Varying a minibinder against a Thermus response regulator

A tyrosine stands out from one helix of the target, offering both an aromatic ring and a hydroxyl group. Around it lie leucines and alanines, with glutamates and an arginine toward the edges. The target sequence comes from a Thermus response regulator with CheY-like receiver, AAA-type ATPase and DNA-binding domains, and may represent just one domain.

Target sequence: MAALSDALLFMSRNEALRAYLELVLTEKGIPVVYFDSAREGLFWLVDHTPRAILLDTDLDVDPFAVASRIRHVRRLKDIPLGVIIEPQEKLRTTAEVVRVRPLEKPLTREKLFGFLQAG

The binder is an 87-residue minibinder that meets this site with its second and third helices.

Starting design: PTPEEILAEIRRSKARSERLYERRAGKGPGGASPAEEAELASSLSKTENLMAYAFENVQFTDAQNRELERLLREFTELIRADMRRRA

Folding the sequences together gives this model.
């Protein structure tokens, strides 16, 4: 049985962004579960259900491919799933196909809290 | 201000927050006045806002980013310690 978690799952090679998320989410009491590889993050998802999933483009695997895998898992299909992107219009069409929320940099507190509340 | 000047401001603001926290920690339960608590809360808020501003608006070198990451981690622990004391 997969364990429920109140955490945001964050996959990225960007340690500074991880530290920023930890700071910002501390005031909300939301833990961050962090992996710098998609494989480890996907393995964690085998037996955990986080409150939300956030993928960075700075990752060892295309984050939209990771998102597609997540969306095909029934347990995980309704979890808020975002992909952090540079401000580029091209990626919005891809995000619609995979049903993810593109979060354009800079990742402000407003964008982050808005993403977490949409779930 | 330059990226290094912004980091210097963050270091100074964090150090002030740490000093105010340590002053309160040296007093037992109920020892800090409402003014002292407000001063600490204001200092923590200012430090967090500076860190958020820097992360959102400033391009840093790799070395400066490593320092910002360290400062973010250290400040998060201070925030957690303050939250535990108020609970």
């Amino acid at each position: 049985m997969a364990a429920l978690s109140d955490a945001l799952l964050f996959m990225s090679r960007n340690e500074a962004l991880r530290a920023y998320l930890e700071l910002v989410l501390t005031e909300k009491g939301i833990p961050v579960v962090y992996f710098d590889s998609a494989r480890e993050g996907l393995f964690w998802l085998v037996d955990h259900t986080p409150r939300a999933i956030l993928l960075d483009t700075d990752l060892d695997v295309d984050p939209f491919a990771v998102a597609s895998r997540i969306r095909h898992v029934r347990r995980l299909k309704d979890i808020p799933l975002g992909v952090i992107i540079e401000p580029q219009e091209k990626l919005r069409t891809t995000a619609e196909v995979v049903r993810v929320r593109p979060l354009e940099k800079p990742l402000t507190r407003e964008k982050l809290f808005g993403f977490l509340q949409a779930g | 201000p330059t990226p290094e000047e912004i980091l210097a401001e963050i270091r100074r603001s964090k150090a002030r927050s740490e000093r105010l926290y340590e002053r309160r920690a040296g007093k037992g339960p109920g020892g800090a006045s409402p003014a002292e608590e407000a001063e600490l809360a204001s200092s923590l808020s200012k430090t967090e806002n500076l860190m958020a501003y820097a992360f959102e608006n400033v391009q840093f070198t790799d070395a400066q980013n490593r320092e910002l990451e360290r400062l973010l981690r250290e400040f998060t622990e201070l925030i957690r310690a303050d939250m535990r004391r108020r609970a």

All structures and binding effects here are computed, not measured. Each step mutates the best binder so far, called the reference, and is compared with it.

We begin with Glu48 to Asn and Phe55 to Leu, both on the second helix. Glu48 forms a salt bridge with target Arg109 but lies near the like charge of target Glu27, while Phe55 rests against target Leu17 and Tyr20. The double mutant is predicted to perform far worse than the reference. It has no reliable modelled placement, so its contacts are unknown, and neither mutation can be blamed alone.

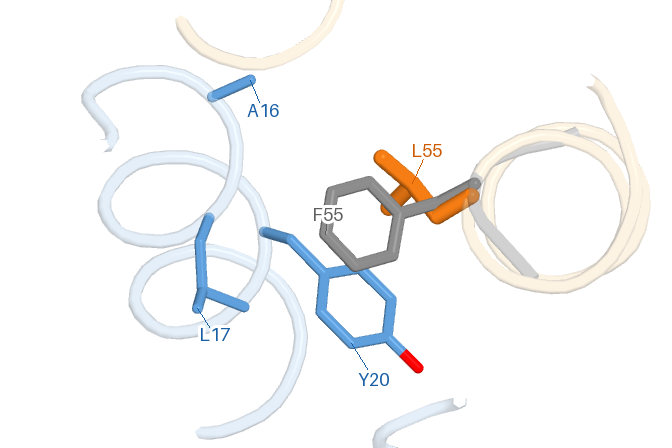
Phe55 to Leu, overlaid on the reference pose, with the old side chain gray, the new one orange, and target Ala16, Leu17 and Tyr20 blue. Throughout, dashed lines are the polar contacts of just the one model drawn; a bond that most other predictions lack is treated as absent in the text.

Thr76 to Ile changes a third-helix residue that touches target Leu23. The mutation strongly disfavors predicted binding. The binder's position is again uncertain, though the lost hydroxyl or added bulk may matter.

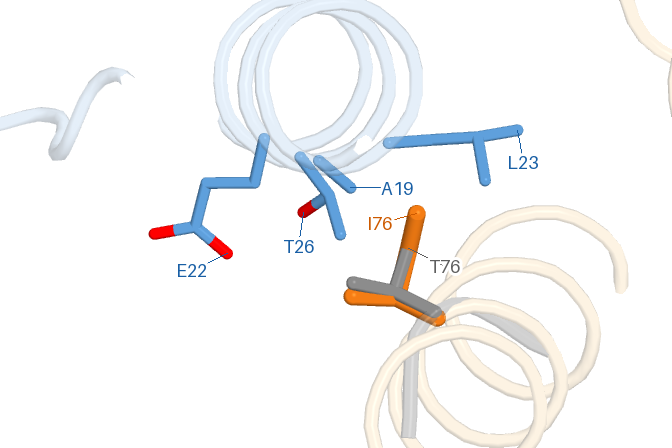
Thr76 to Ile, overlaid on the reference pose beside target Ala19, Glu22, Leu23 and Thr26.

Thr76 to Phe replaces the same neighbor of target Leu23 with an aromatic ring. In the model, this appears to leave the binder worse at binding, with no trustworthy pose. Phenylalanine costs less than the smaller isoleucine, so size alone is no explanation, but both results suggest that a small polar residue suits this spot.

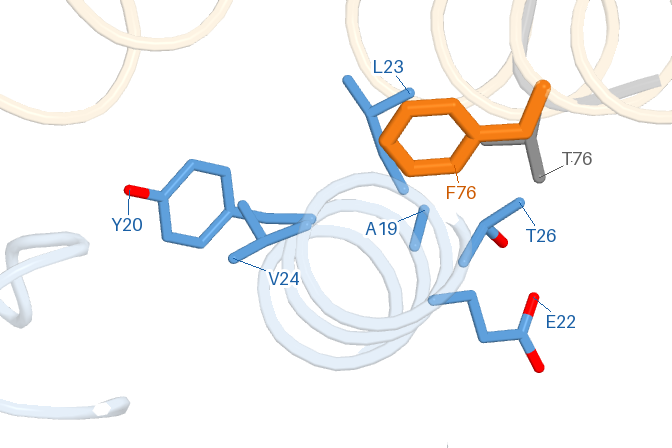
Thr76 to Phe, overlaid on the reference pose near target Tyr20, Glu22, Leu23 and Thr26.

Next door, Phe75 also leans on target Leu23. Modelling Phe75 to Asn suggests severely impaired binding. No dependable pose emerges, but a short amide is probably a poor substitute for a ring covering a leucine.

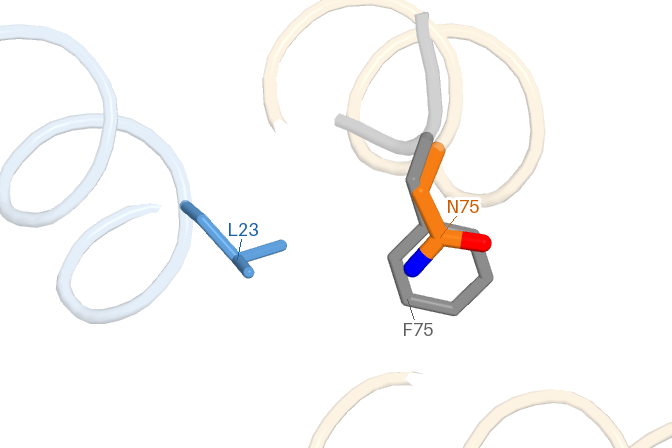
Phe75 to Asn, overlaid on the reference pose beside target Leu23.

Glu48 to Lys comes paired with Glu69 to Val. Glu48 sits near target Glu27 and pairs with target Arg109, while third-helix Glu69 presses against target Glu15 and Ala16. Checked in silico, the pair looks like a large upgrade and becomes the reference. Lys48 touches target Leu23 and forms a salt bridge with target Glu27, and Val69 rests on target Ala16. Binder Arg73 gains a salt bridge to target Glu15, and binder Ile79 and Met83 reach target Glu27. Relief of repulsion between acids is the likely reason, though each mutation's share is unknown.

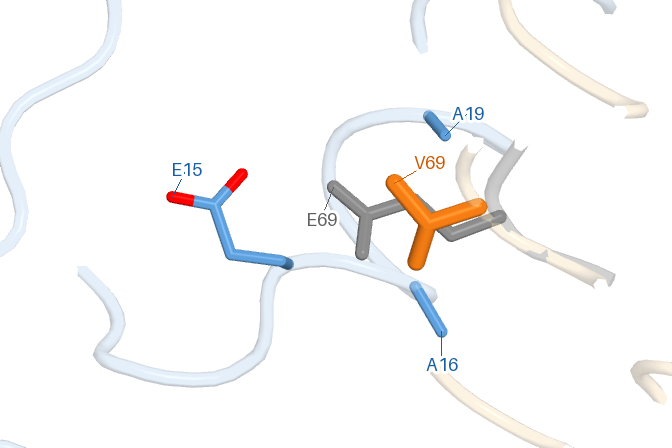
Glu69 to Val, with target Glu15, Ala16 and Ala19.

The next step combines Phe55 to Tyr and Glu56 to Arg. In the reference, Phe55 covers target Ala16, Leu17 and Tyr20. Glu56 touches target Thr108, hydrogen-bonds to target Tyr20, and holds target Arg109 by a salt bridge and a backbone hydrogen bond. Against the target, this form is predicted to perform far worse. Tyr55 loses target Ala16, Arg56 only grazes the target loop at Pro106 and Thr108, and binder Asn49 and Ala52 let go of target Arg109. Putting a positive charge beside that arginine is a plausible cause, but the new hydroxyl may contribute.

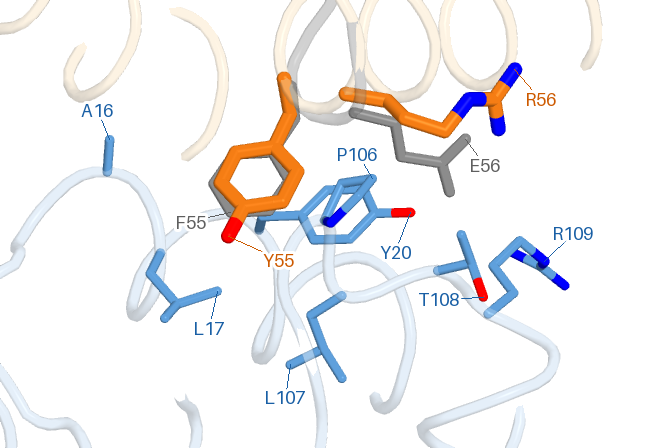
Phe55 to Tyr and Glu56 to Arg, with target Ala16, Leu17, Tyr20 and Pro106 through Arg109.

Lys48 to Arg alters the residue that touches target Leu23 and pairs with target Glu27. Its influence on computed binding is about neutral, so lysine stays. Arginine gives up the leucine contact but keeps the salt bridge, which may be enough.

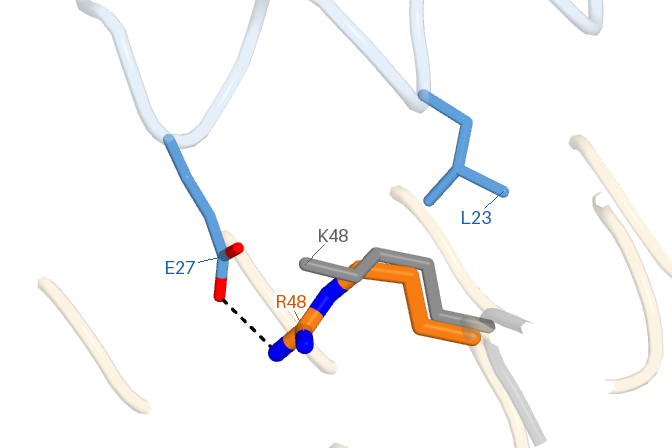
Lys48 to Arg, with target Leu23 and Glu27.

Arg24 to Val falls on the binder's first helix, where the arginine makes no lasting contact with the target. In the model, it appears to leave the binder better at binding, and Val24 joins the reference. Valine makes no lasting contact either, so the interface does not explain the gain.

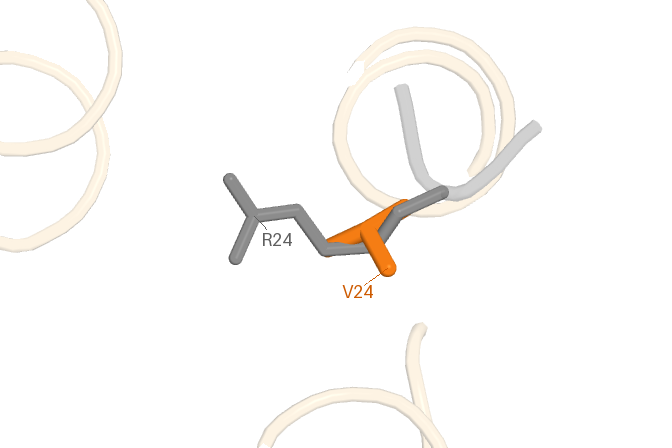
Arg24 to Val, with no target residue near enough to draw.

Glu56 to Tyr replaces the acid that bonds to target Tyr20 and Arg109. When modelled, it appears to impair binding greatly. The new ring lies against target Tyr20, Pro106, Leu107 and Thr108, and the residue hydrogen-bonds to the backbone of the last two. These contacts apparently cannot replace the pairing with target Arg109, which was also lost with arginine here. Touching more of the target need not improve a design.

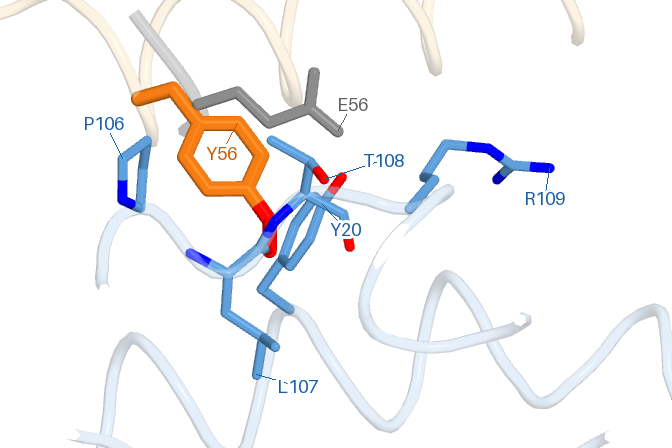
Glu56 to Tyr, with target Tyr20 and Pro106 through Arg109.

Met83 to Lys changes a residue late in the third helix that lies against target Thr26 and Glu27. In silico, this looks like a downgrade. Lys83 hydrogen-bonds to the backbone of target Thr26 but forms no salt bridge with target Glu27, which binder Ile79 also stops touching. Methionine's nonpolar packing seems more useful here than a charge.

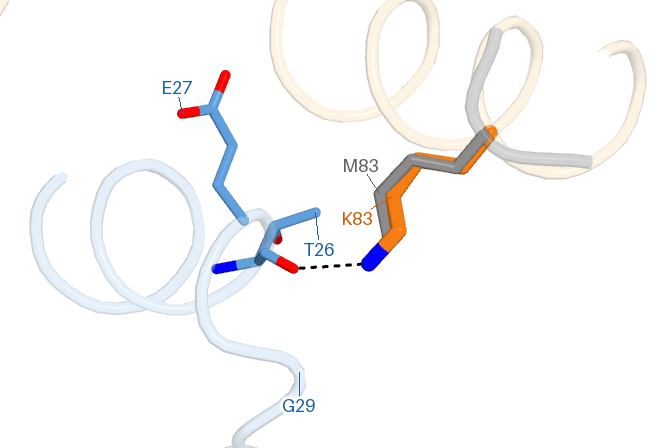
Met83 to Lys, with target Thr26, Glu27 and Gly29.

Arg80 to Glu reverses a third-helix charge that only brushes target Glu22 and Thr26. This form is predicted to perform far worse than the reference. Glu80 keeps just a faint contact with target Thr26. Such light contacts explain little, but charges act at a distance, and target Glu22 and Glu27 may repel the new acid.

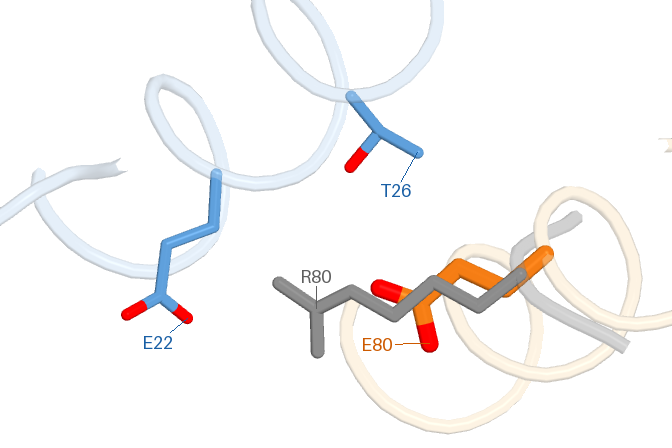
Arg80 to Glu, with target Glu22 and Thr26.

Asn49 to Ser shortens a second-helix residue that hydrogen-bonds to target Arg109. The mutation disfavors predicted binding. Serine makes no persistent contact, probably because it cannot reach the arginine.

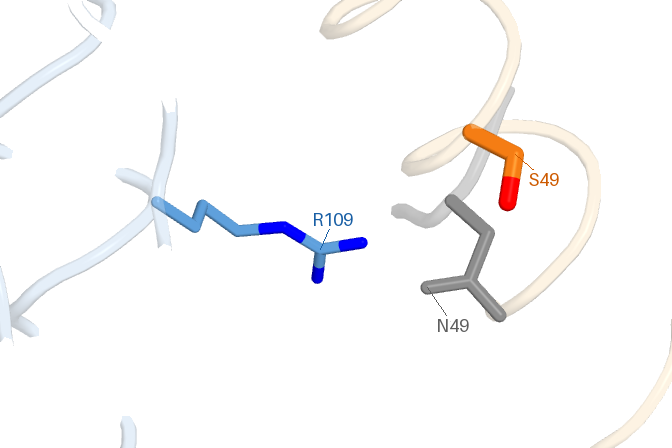
Asn49 to Ser, with target Arg109.

Lys48 to Ile and Arg80 to His come together. Lys48 meets target Leu23 and Glu27, while Arg80 skims target Glu22 and Thr26. The modelled binder appears no better or worse, and the reference stands. Ile48 touches both of lysine's partners without a salt bridge, His80 grazes target Thr26, and binder Met83 loses its contacts. Unless the mutations offset each other, avoiding an acid at these positions may matter more than supplying a positive charge.

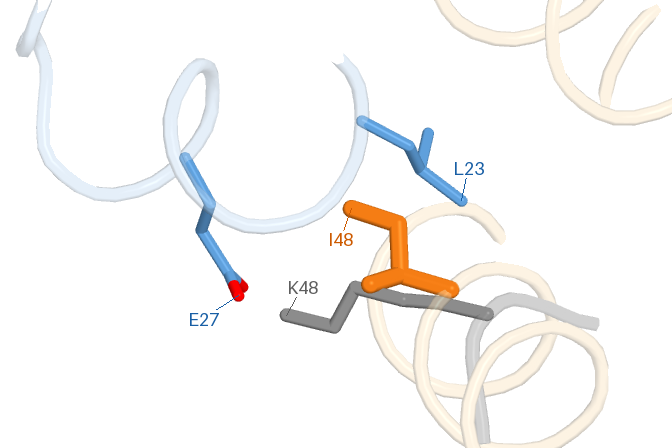
Lys48 to Ile, with target Leu23 and Glu27.

Asn49 to Tyr puts a large ring in place of the amide bonded to target Arg109. Modelling suggests that it impairs binding. Like serine, tyrosine finds no stable contact, so asparagine's particular length and geometry seem to matter.

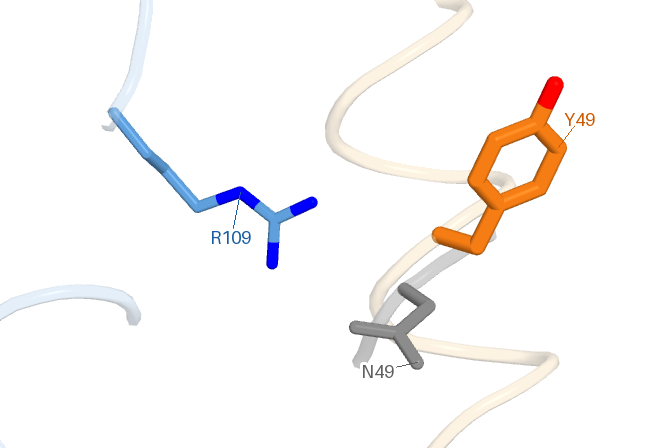
Asn49 to Tyr, with target Arg109.

Leu72 to Met changes a third-helix residue that rests on target Ala19 and Leu23. Checked computationally, it looks like an upgrade and is carried into the reference. Met72 keeps both contacts and also reaches target Tyr20, while binder Thr76 shifts from target Leu23 to target Glu22. The longer, flexible side chain probably fits this nonpolar patch more closely.

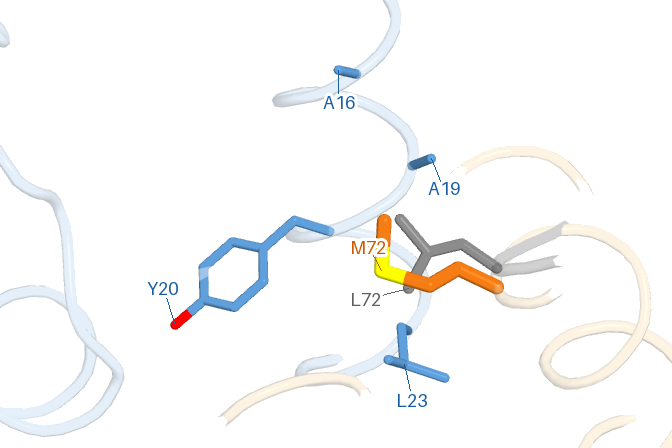
Leu72 to Met, with target Ala16, Ala19, Tyr20 and Leu23.

Val69 to Ile enlarges the residue sitting on target Ala16. This form is predicted to perform on a par with the reference, so valine stays. Isoleucine touches the same alanine, and its extra carbon apparently finds nothing useful.

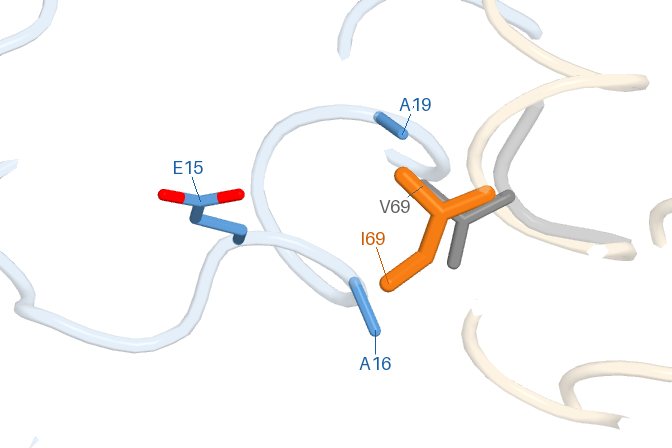
Val69 to Ile, with target Glu15, Ala16 and Ala19.

Phe55 to Val replaces the ring spanning target Ala16, Leu17 and Tyr20. The mutation strongly disfavors computed binding. Valine reaches only the tyrosine, and binder Glu56 no longer packs against that ring. A small branched side chain likely leaves too much of the patch uncovered.

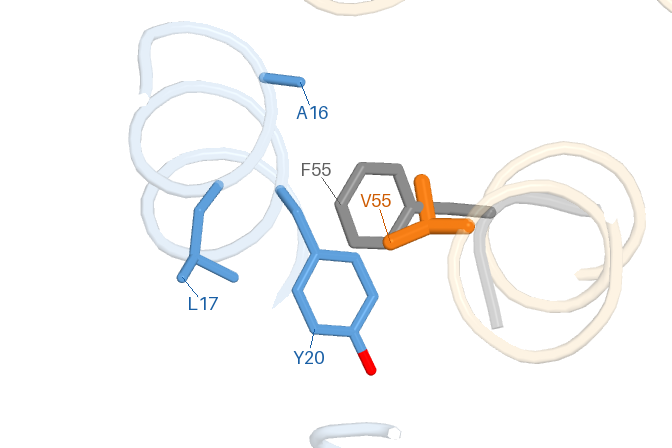
Phe55 to Val, with target Ala16, Leu17 and Tyr20.

Tyr53 to Phe removes a hydroxyl from a second-helix residue in glancing contact with target Arg109. In the model, binding appears no better or worse, and tyrosine stays. Phenylalanine makes the same light contact, suggesting that the hydroxyl contributes little.

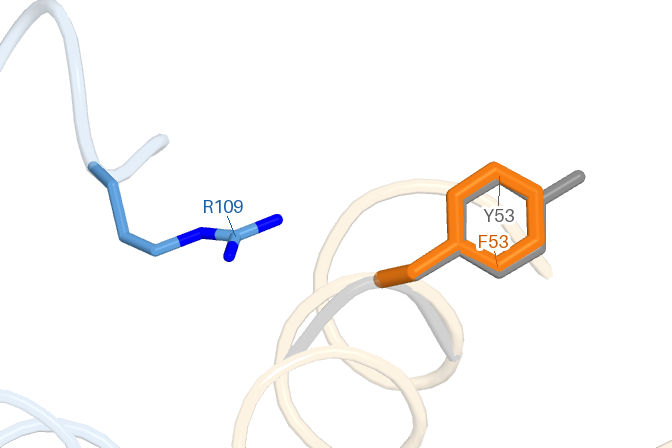
Tyr53 to Phe, with target Arg109.

The best design in the series carries Arg24 to Val, Glu48 to Lys, Glu69 to Val and Leu72 to Met. It is predicted to bind far better than the start, with a confidently modelled interface.

Final design: PTPEEILAEIRRSKARSERLYERVAGKGPGGASPAEEAELASSLSKTKNLMAYAFENVQFTDAQNRELVRLMREFTELIRADMRRRA

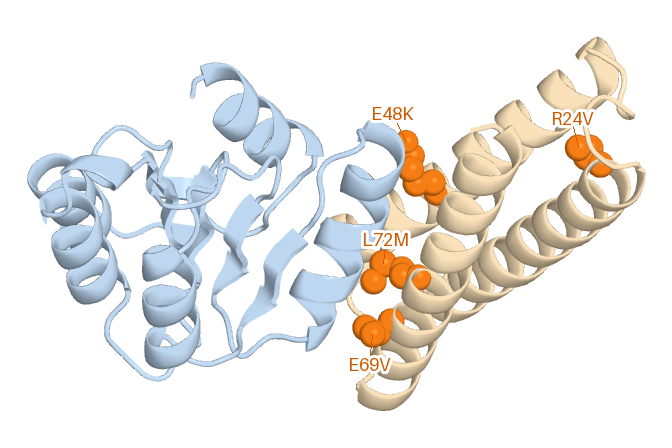
The final complex, with the target pale blue, the binder pale orange, and side chains that differ from the start as orange spheres.

The predictions favor a binder that covers the target's Ala16, Leu17, Ala19, Tyr20 and Leu23 with nonpolar side chains. On the binder, that means phenylalanine at 55 and 75, methionine at 72, and valine or isoleucine at 69, alongside the unvaried Met51. They also favor specific polar partners for target Arg109: binder Asn49 and especially Glu56, which bonds to target Tyr20 as well.

Along the target's acidic edge, the predictions favor lysine or arginine at binder position 48, with isoleucine possibly tolerated, plus threonine at 76 and methionine at 83, while binder Arg73 pairs with target Glu15. Valine at binder position 24 is favored for reasons the contacts do not reveal. The binder features they argue against are acids at 48, 69 or 80, smaller residues at 55 or 75, larger nonpolar ones at 76, and substitutions at 49 or 56 that release target Arg109.